Designing a minibinder against a PhoT family phosphate-binding protein

A tyrosine, with its broad aromatic ring, stands out in the site studied here, among threonines, nonpolar side chains and arginines. It belongs to the target, a PhoT family phosphate ABC transporter substrate-binding protein from Roseateles, possibly represented by a single domain. All structures and effects described here were computed, not measured.

Target sequence: MRRRPLLLLLPALLALARESQAKDGELFVVVHSANPLRSISKKELIALYTGRSRQFPDGSLAEPLDQPRDSLLREAFYANLTGMDLAQINSYWARLLFTGRVQAPQALADDAALLAELKRNRRAIAYLSREPGEGDLRVLMILGRSS

Starting binder, 94 residues: NEAVREQAEHLETQLELILDSGRTQVEAQLTGFPRELEAIAQLGDPALQERLTDEAEDRFERRFIQIFRDFEQDMPNNARKVARFIEENPDALQ

Modelled complex:
């Protein structure tokens, strides 16, 4: 066995290992790599996605993005953060949006739409079903483990 | 126990969201209603002003009552969840 073929296989094996570690129910919280934010707490993430804050921890404006309203990904995300089901979180937003004082996260069609917006918008933050493979994005947090 | 800790954090989060939502809705009504009345006062038609004021007052009352009803529903539900959590996890308070 030649050493160079083994060395070329190692990056592929590491990539396959990362994909196999992305299990059902895991969500990847992601920003653009140019965003200076290196980490975010669960409480800070909750504040952004419930409208209690419009700012990242460093005080810069944040634009939280959402999965489709009725998707399993959105259900899993809010259940992990708050313990609320979709009916509860949708009712929460309906009451607050009626006030005209807060803005809900913008829902996009799927992971591909979220990735595109993350790449063009330095203020965006989103959660994805798969770890992004692109070097211009950064994973801040991985949510969800099977119980 | 991490599952118990996570459940406690979820209950705390839900309580915070109930309280914050209620406060935000009340503040919106308390600032919005006077502004609406002020706008009505700028009209030059007294009969129209009276009708619009009555409608604005009815809307304010209904919205305020609904905020209170939502709070009365949400708080007992959260309180039952907390009581069940304590019953199922008697050591969590130590």

The binder's first helix ran along the site, with H10, T13 and Q14 near target T82, L17 and S21 against target Y92, and A28 and T31 at target R101. From the second helix, R63 met target F98, while D70 and D74 formed salt bridges with target R95. Each candidate carried substitutions in the binder and was compared with the template, the best design up to that point.

1. Q7→E left predicted affinity about the same. Neither side chain held a lasting contact with the target, so the added negative charge on the first helix had no evident partner. The template kept Q7.

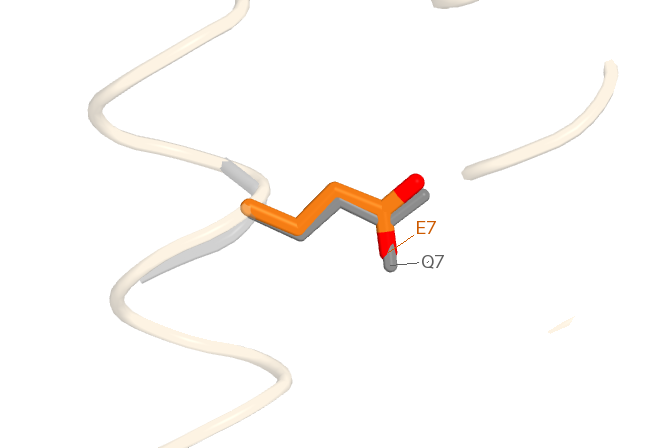
Q7→E, with no target residue near enough to draw; close-ups show the old side chain in gray, the new in orange and target residues in blue. In every panel, a dashed line is a polar contact in that particular model; the discussion ignores those that don't recur across predictions.

2. With L17→I, the modelled interaction got weaker. Leucine had rested against target T50 and Y92; isoleucine also reached T82 and M84, and the binder shifted. Isoleucine branches closer to the backbone, which may have suited this space less well despite the added contacts. L17 stayed.

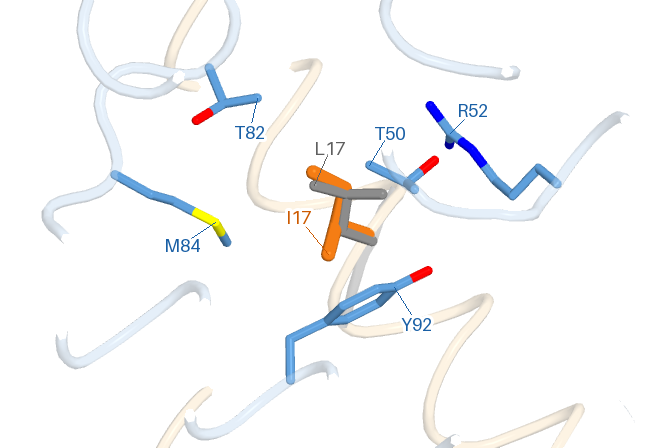
L17→I among target T50, R52, T82, M84 and Y92.

3. T13→R made predicted affinity fall sharply. The small threonine had nestled against target I46 and T82, whereas the arginine candidate could not be placed reliably. A long, charged side chain probably fitted poorly in that close, partly nonpolar spot, and T13 was retained.

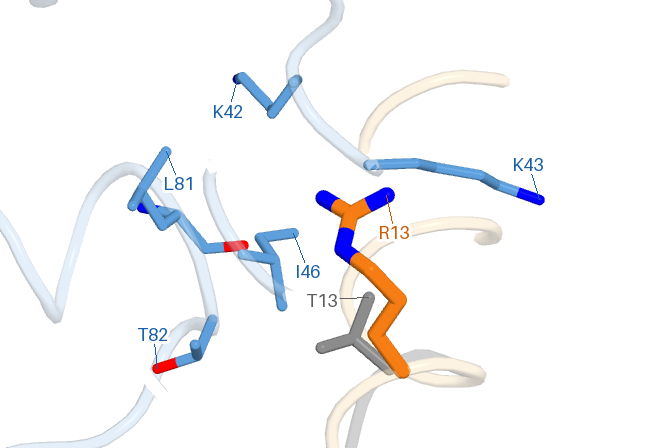
T13→R overlaid on the template's pose, near target K42, K43, I46, L81 and T82.

4. Predicted affinity rose with N78→L. Neither residue at this second-helix position made a persistent target contact, and binder T31 lost its hydrogen bond to target R101, so the contacts did not explain the gain. Leucine favors helices more than asparagine does and may have steadied the binder. This candidate became the template.

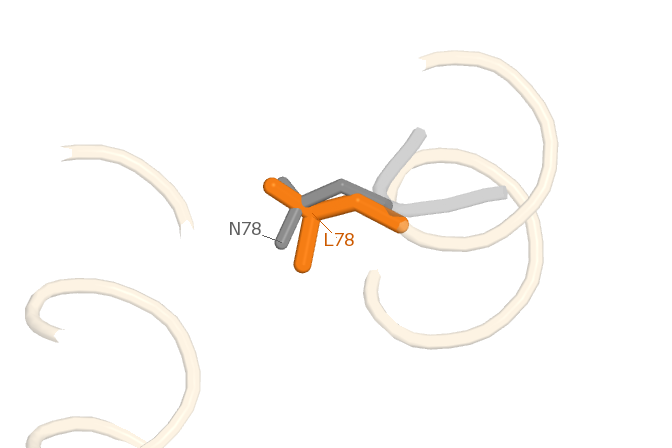
N78→L, with no target residue close enough to appear.

5. L17→D, E27→G and A28→L together made the modelled interaction much weaker. In the template, L17 lay against target T50 and Y92, E27 grazed R101, and A28 touched T99 and R101; the candidate had no dependable placement. A charge in a nonpolar contact, a helix-loosening glycine or extra bulk could each have been responsible. None was kept.

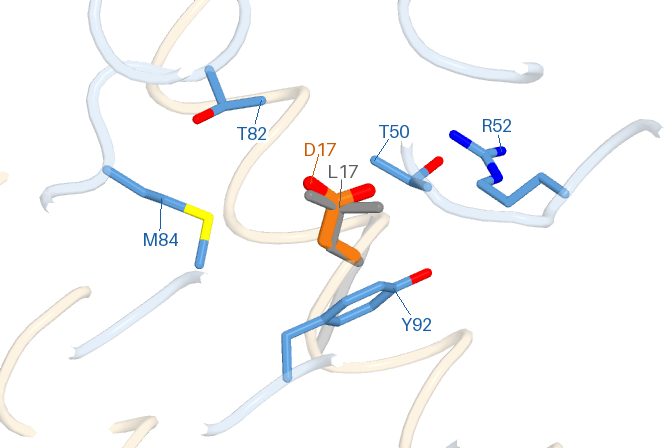
L17→D superimposed on the template's pose, beside target T50, M84 and Y92.

6. Combining E6→Y, L17→Q and R63→E brought a steep fall in predicted affinity. The original residues had supplied a salt bridge to target K42, packing against T50 and Y92, and contact with F98, respectively. The candidate's position on the target was uncertain, and the loss could not be assigned to any one substitution. The template stood.

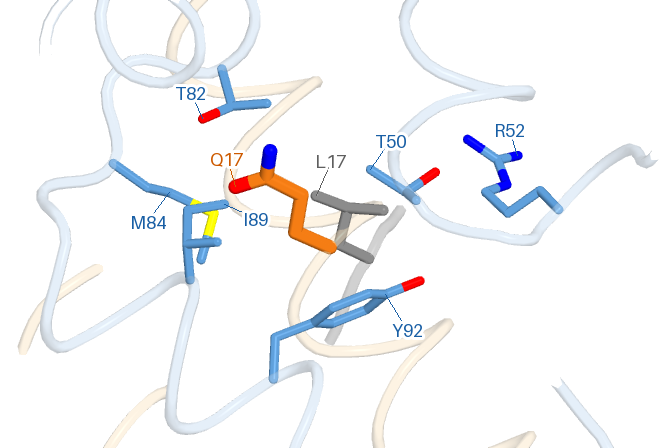
L17→Q from this candidate, laid onto the template's pose near target T50, I89 and Y92.

7. E6→Q left the modelled interaction essentially unchanged. The salt bridge to target K42 gave way to glancing contacts with K42 and N80, while binder D20 gained packing against target R52. The K42 bridge thus appeared dispensable, although the template kept E6.

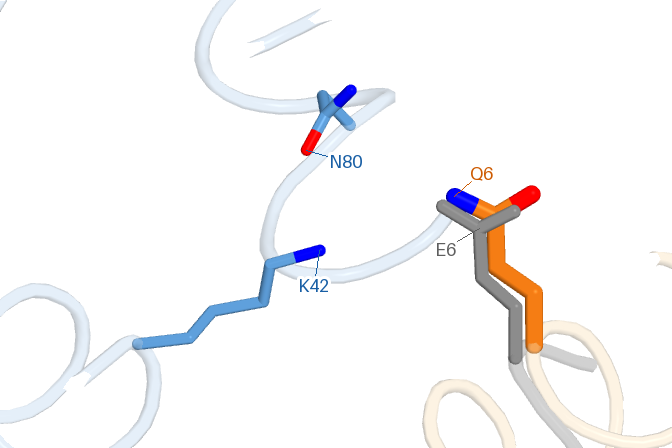
E6→Q next to target K42 and N80.

8. L17→Q alone made predicted affinity fall steeply. Where leucine had sat against target T50 and Y92, glutamine yielded no trustworthy arrangement of the complex. Its amide needs hydrogen-bond partners and was probably a poor replacement for a hydrocarbon beside the tyrosine ring. This substitution would have sufficed to sink candidate 6, and it was discarded.

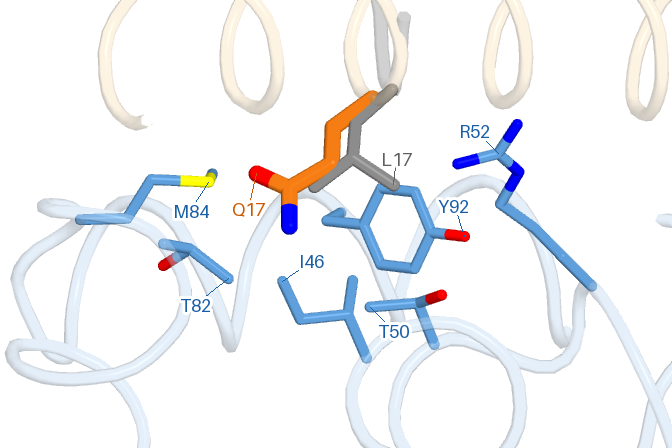
L17→Q overlaid on the template's pose, with target I46, T50, M84 and Y92.

9. The modelled interaction got weaker with L17→V, S21→T and E27→Q. Valine kept target T50 and Y92 and added M84, threonine extended the serine's Y92 contact to R95 and L96, and position 27 still only brushed R101. Valine branches near the backbone, like the isoleucine of candidate 2, which suggested a similar misfit, though its effect was not isolated. All three were dropped.

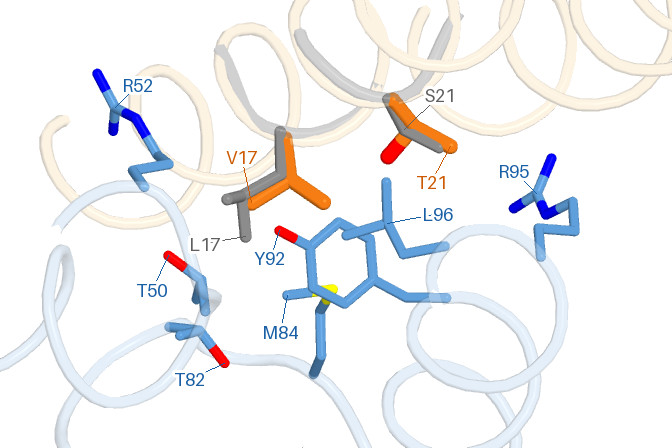
L17→V and S21→T facing target T50, M84, Y92, R95 and L96.

10. E27→I made no appreciable difference to predicted affinity. Glutamate and isoleucine both merely skimmed target R101, so the charge at this position seemed to matter little in this template. E27 remained.

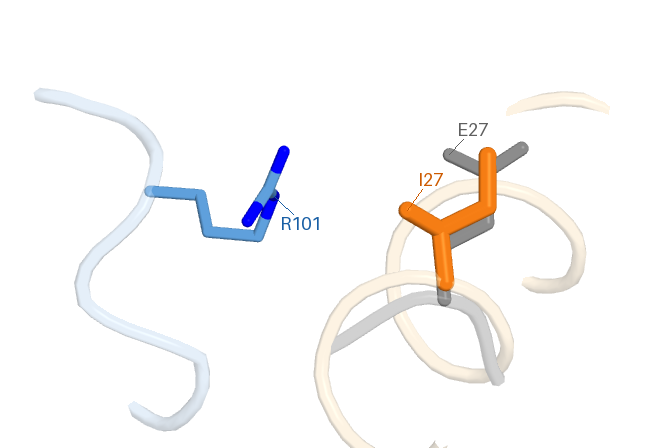
E27→I beside target R101.

11. With D20→S, G22→F and R23→A, the modelled interaction got stronger. The aspartate's salt bridge to target R52 dwindled to a faint touch from serine, and positions 22 and 23 had no regular target contact before or after. Elsewhere, binder T31 regained its hydrogen bond to target R101, and binder E6 lost its bridge to target K42. Replacing a glycine may have stiffened the first helix, but no substitution could be credited individually. All three entered the template.

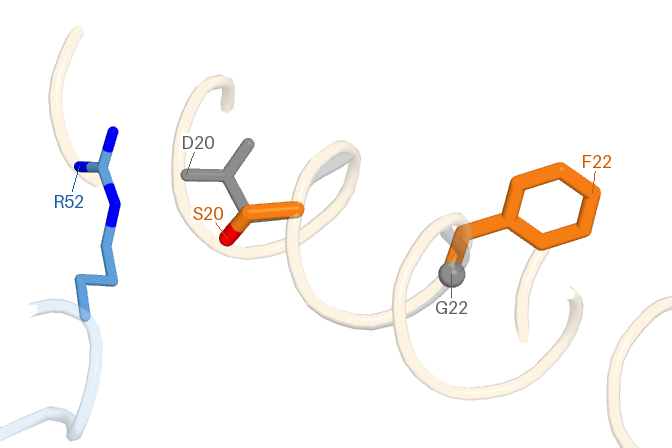
D20→S and G22→F, with target R52.

12. Predicted affinity fell heavily with L17→F. Leucine now touched target T50, R52 and Y92; phenylalanine kept T50 and Y92 but exchanged R52 for M84, and the bridge from binder E6 to target K42 returned. Taken with the earlier variants, this suggested that the site needed leucine's size and shape as well as its nonpolar character. L17 was kept.

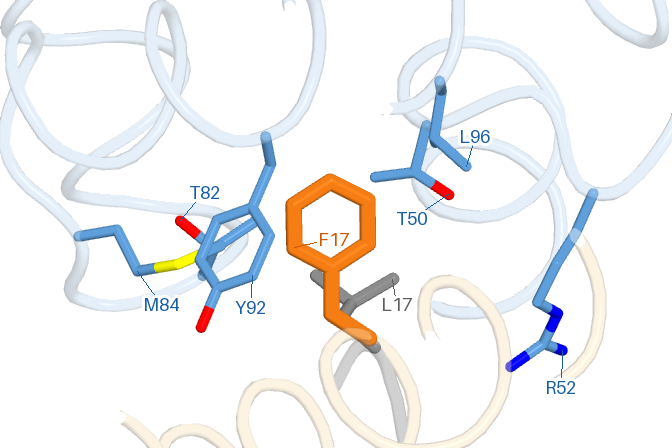
L17→F surrounded by target T50, R52, M84, Y92 and L96.

13. E16→P, A28→L and K81→E made the modelled interaction far weaker. E16 had formed a salt bridge with target R52, A28 had fitted against T99 and R101, and binder K81 had grazed target Q88. No reliable complex emerged. Proline disrupts helices and was a plausible cause, but A28→L had also been part of candidate 5, and the effects could not be separated. The template was unchanged.

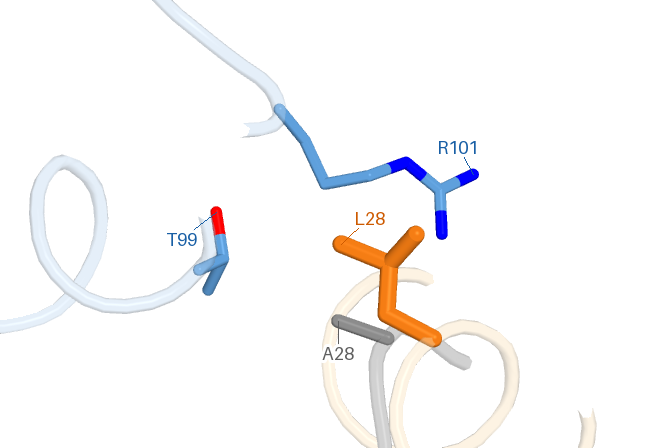
A28→L superimposed on the template's pose, by target T99 and R101.

14. E6→N, H10→F and K81→E produced a large fall in predicted affinity. H10 had hydrogen-bonded to the backbone of target N80 and rested on T82 and G83, while E6 and K81 only brushed target S147 and Q88. The candidate could not be positioned with confidence. Phenylalanine's ring cannot make histidine's hydrogen bond, a possible cause that was not tested alone. The set was rejected.

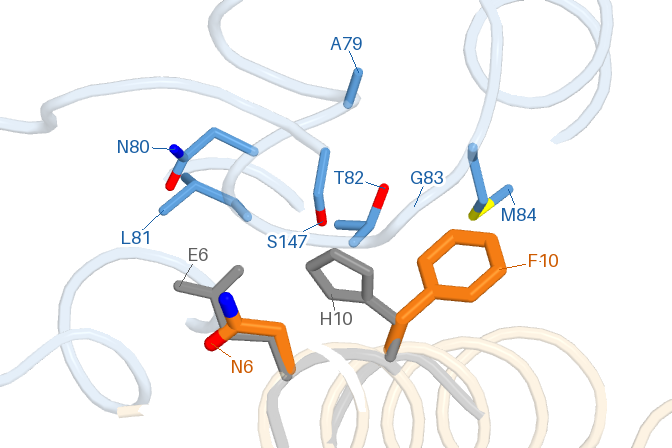
H10→F and E6→N laid onto the template's pose, near target N80, T82, G83 and S147.

15. After L48→E, the modelled interaction was about as strong as before. This second-helix position had no sustained target contact with either side chain, and binder S21 lost its contact with target L96 at no evident cost. The template retained L48.

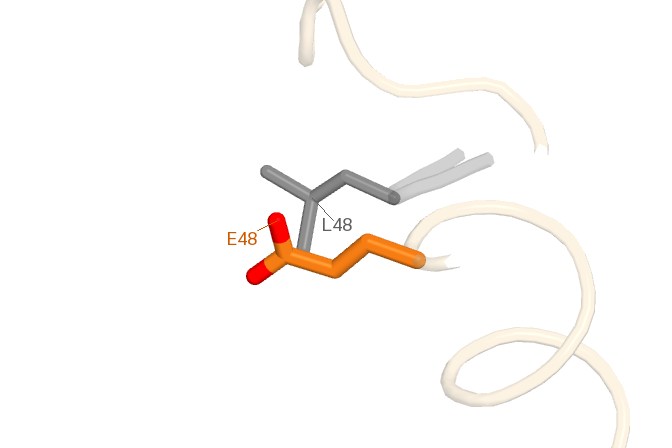
L48→E, with no target residue within drawing distance.

16. Predicted affinity fell with E6→Q, H10→K and T24→W. Position 6 lost its slight touch on target S147, and lysine lay against N80, T82 and G83 without histidine's backbone hydrogen bond. Tryptophan kept the threonine's contact with target L96 but traded R101 for G51 and V102. Binder L17 gained target M84, while binder S21 and Q25 lost target L96 and T99. The missing hydrogen bond or the bulky ring may have been responsible, and nothing was carried forward.

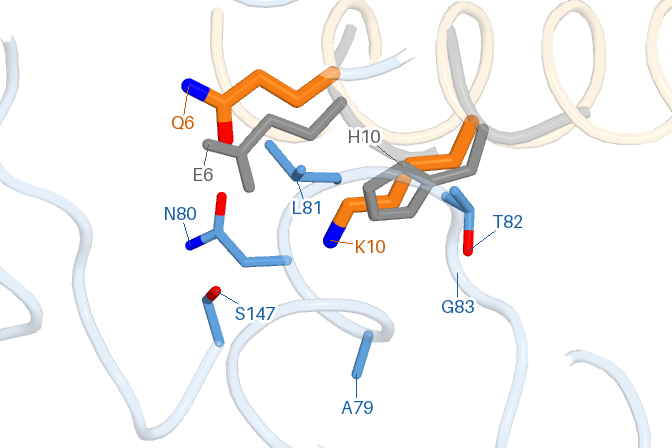
H10→K and E6→Q near target N80, T82, G83 and S147.

17. E6→Q, tried alone on this template, left predicted affinity level. A marginal contact with target S147 was replaced by equally light ones with K42 and N80. This pointed to position 10 or 24 as the likelier source of the loss in candidate 16. E6 stayed.

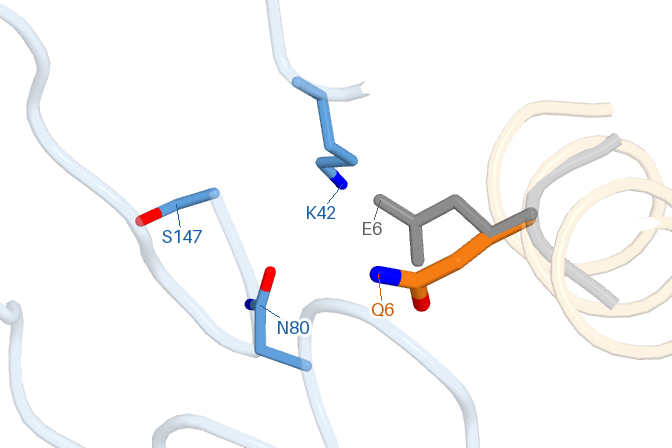
E6→Q with target K42, N80 and S147.

The best design overall was candidate 11, carrying D20→S, G22→F, R23→A and N78→L. Its interface was modelled with confidence, and its predicted affinity was far above that of the starting binder.

Final binder: NEAVREQAEHLETQLELILSSFATQVEAQLTGFPRELEAIAQLGDPALQERLTDEAEDRFERRFIQIFRDFEQDMPNLARKVARFIEENPDALQ

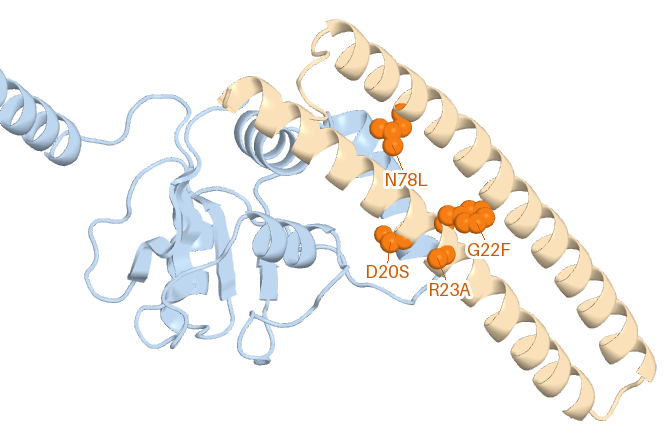
The final complex, with the target in pale blue, the binder in pale orange and side chains that differ from the start as orange spheres.

For this target, the predictions favored a helix with leucine at binder position 17, against target T50, R52 and Y92, and a small threonine at 13, against target I46 and T82. Binder H10 and Q14 supplied hydrogen bonds to the target backbone at N80 and T82. Compact S21, T24 and A28 followed the target surface from Y92 to R101, although they were changed only in combinations.

The target's arginines were met by acidic or polar binder residues: E16 at R52, D70 and D74 at R95, and E27 and T31 at R101. Binder R63 lay against target F98. Not every charge seemed necessary, since those at binder positions 6, 20 and 27 could be removed in the candidates tried without a predicted loss.

The predictions argued most clearly against polar, aromatic or beta-branched replacements for binder L17, and against arginine at 13. More tentatively, they disfavored losing H10, enlarging 24 or 28, and putting proline in the first helix. The favored substitutions lay mostly away from direct contact, which suggests keeping the contact core and trying helix-friendly residues around it.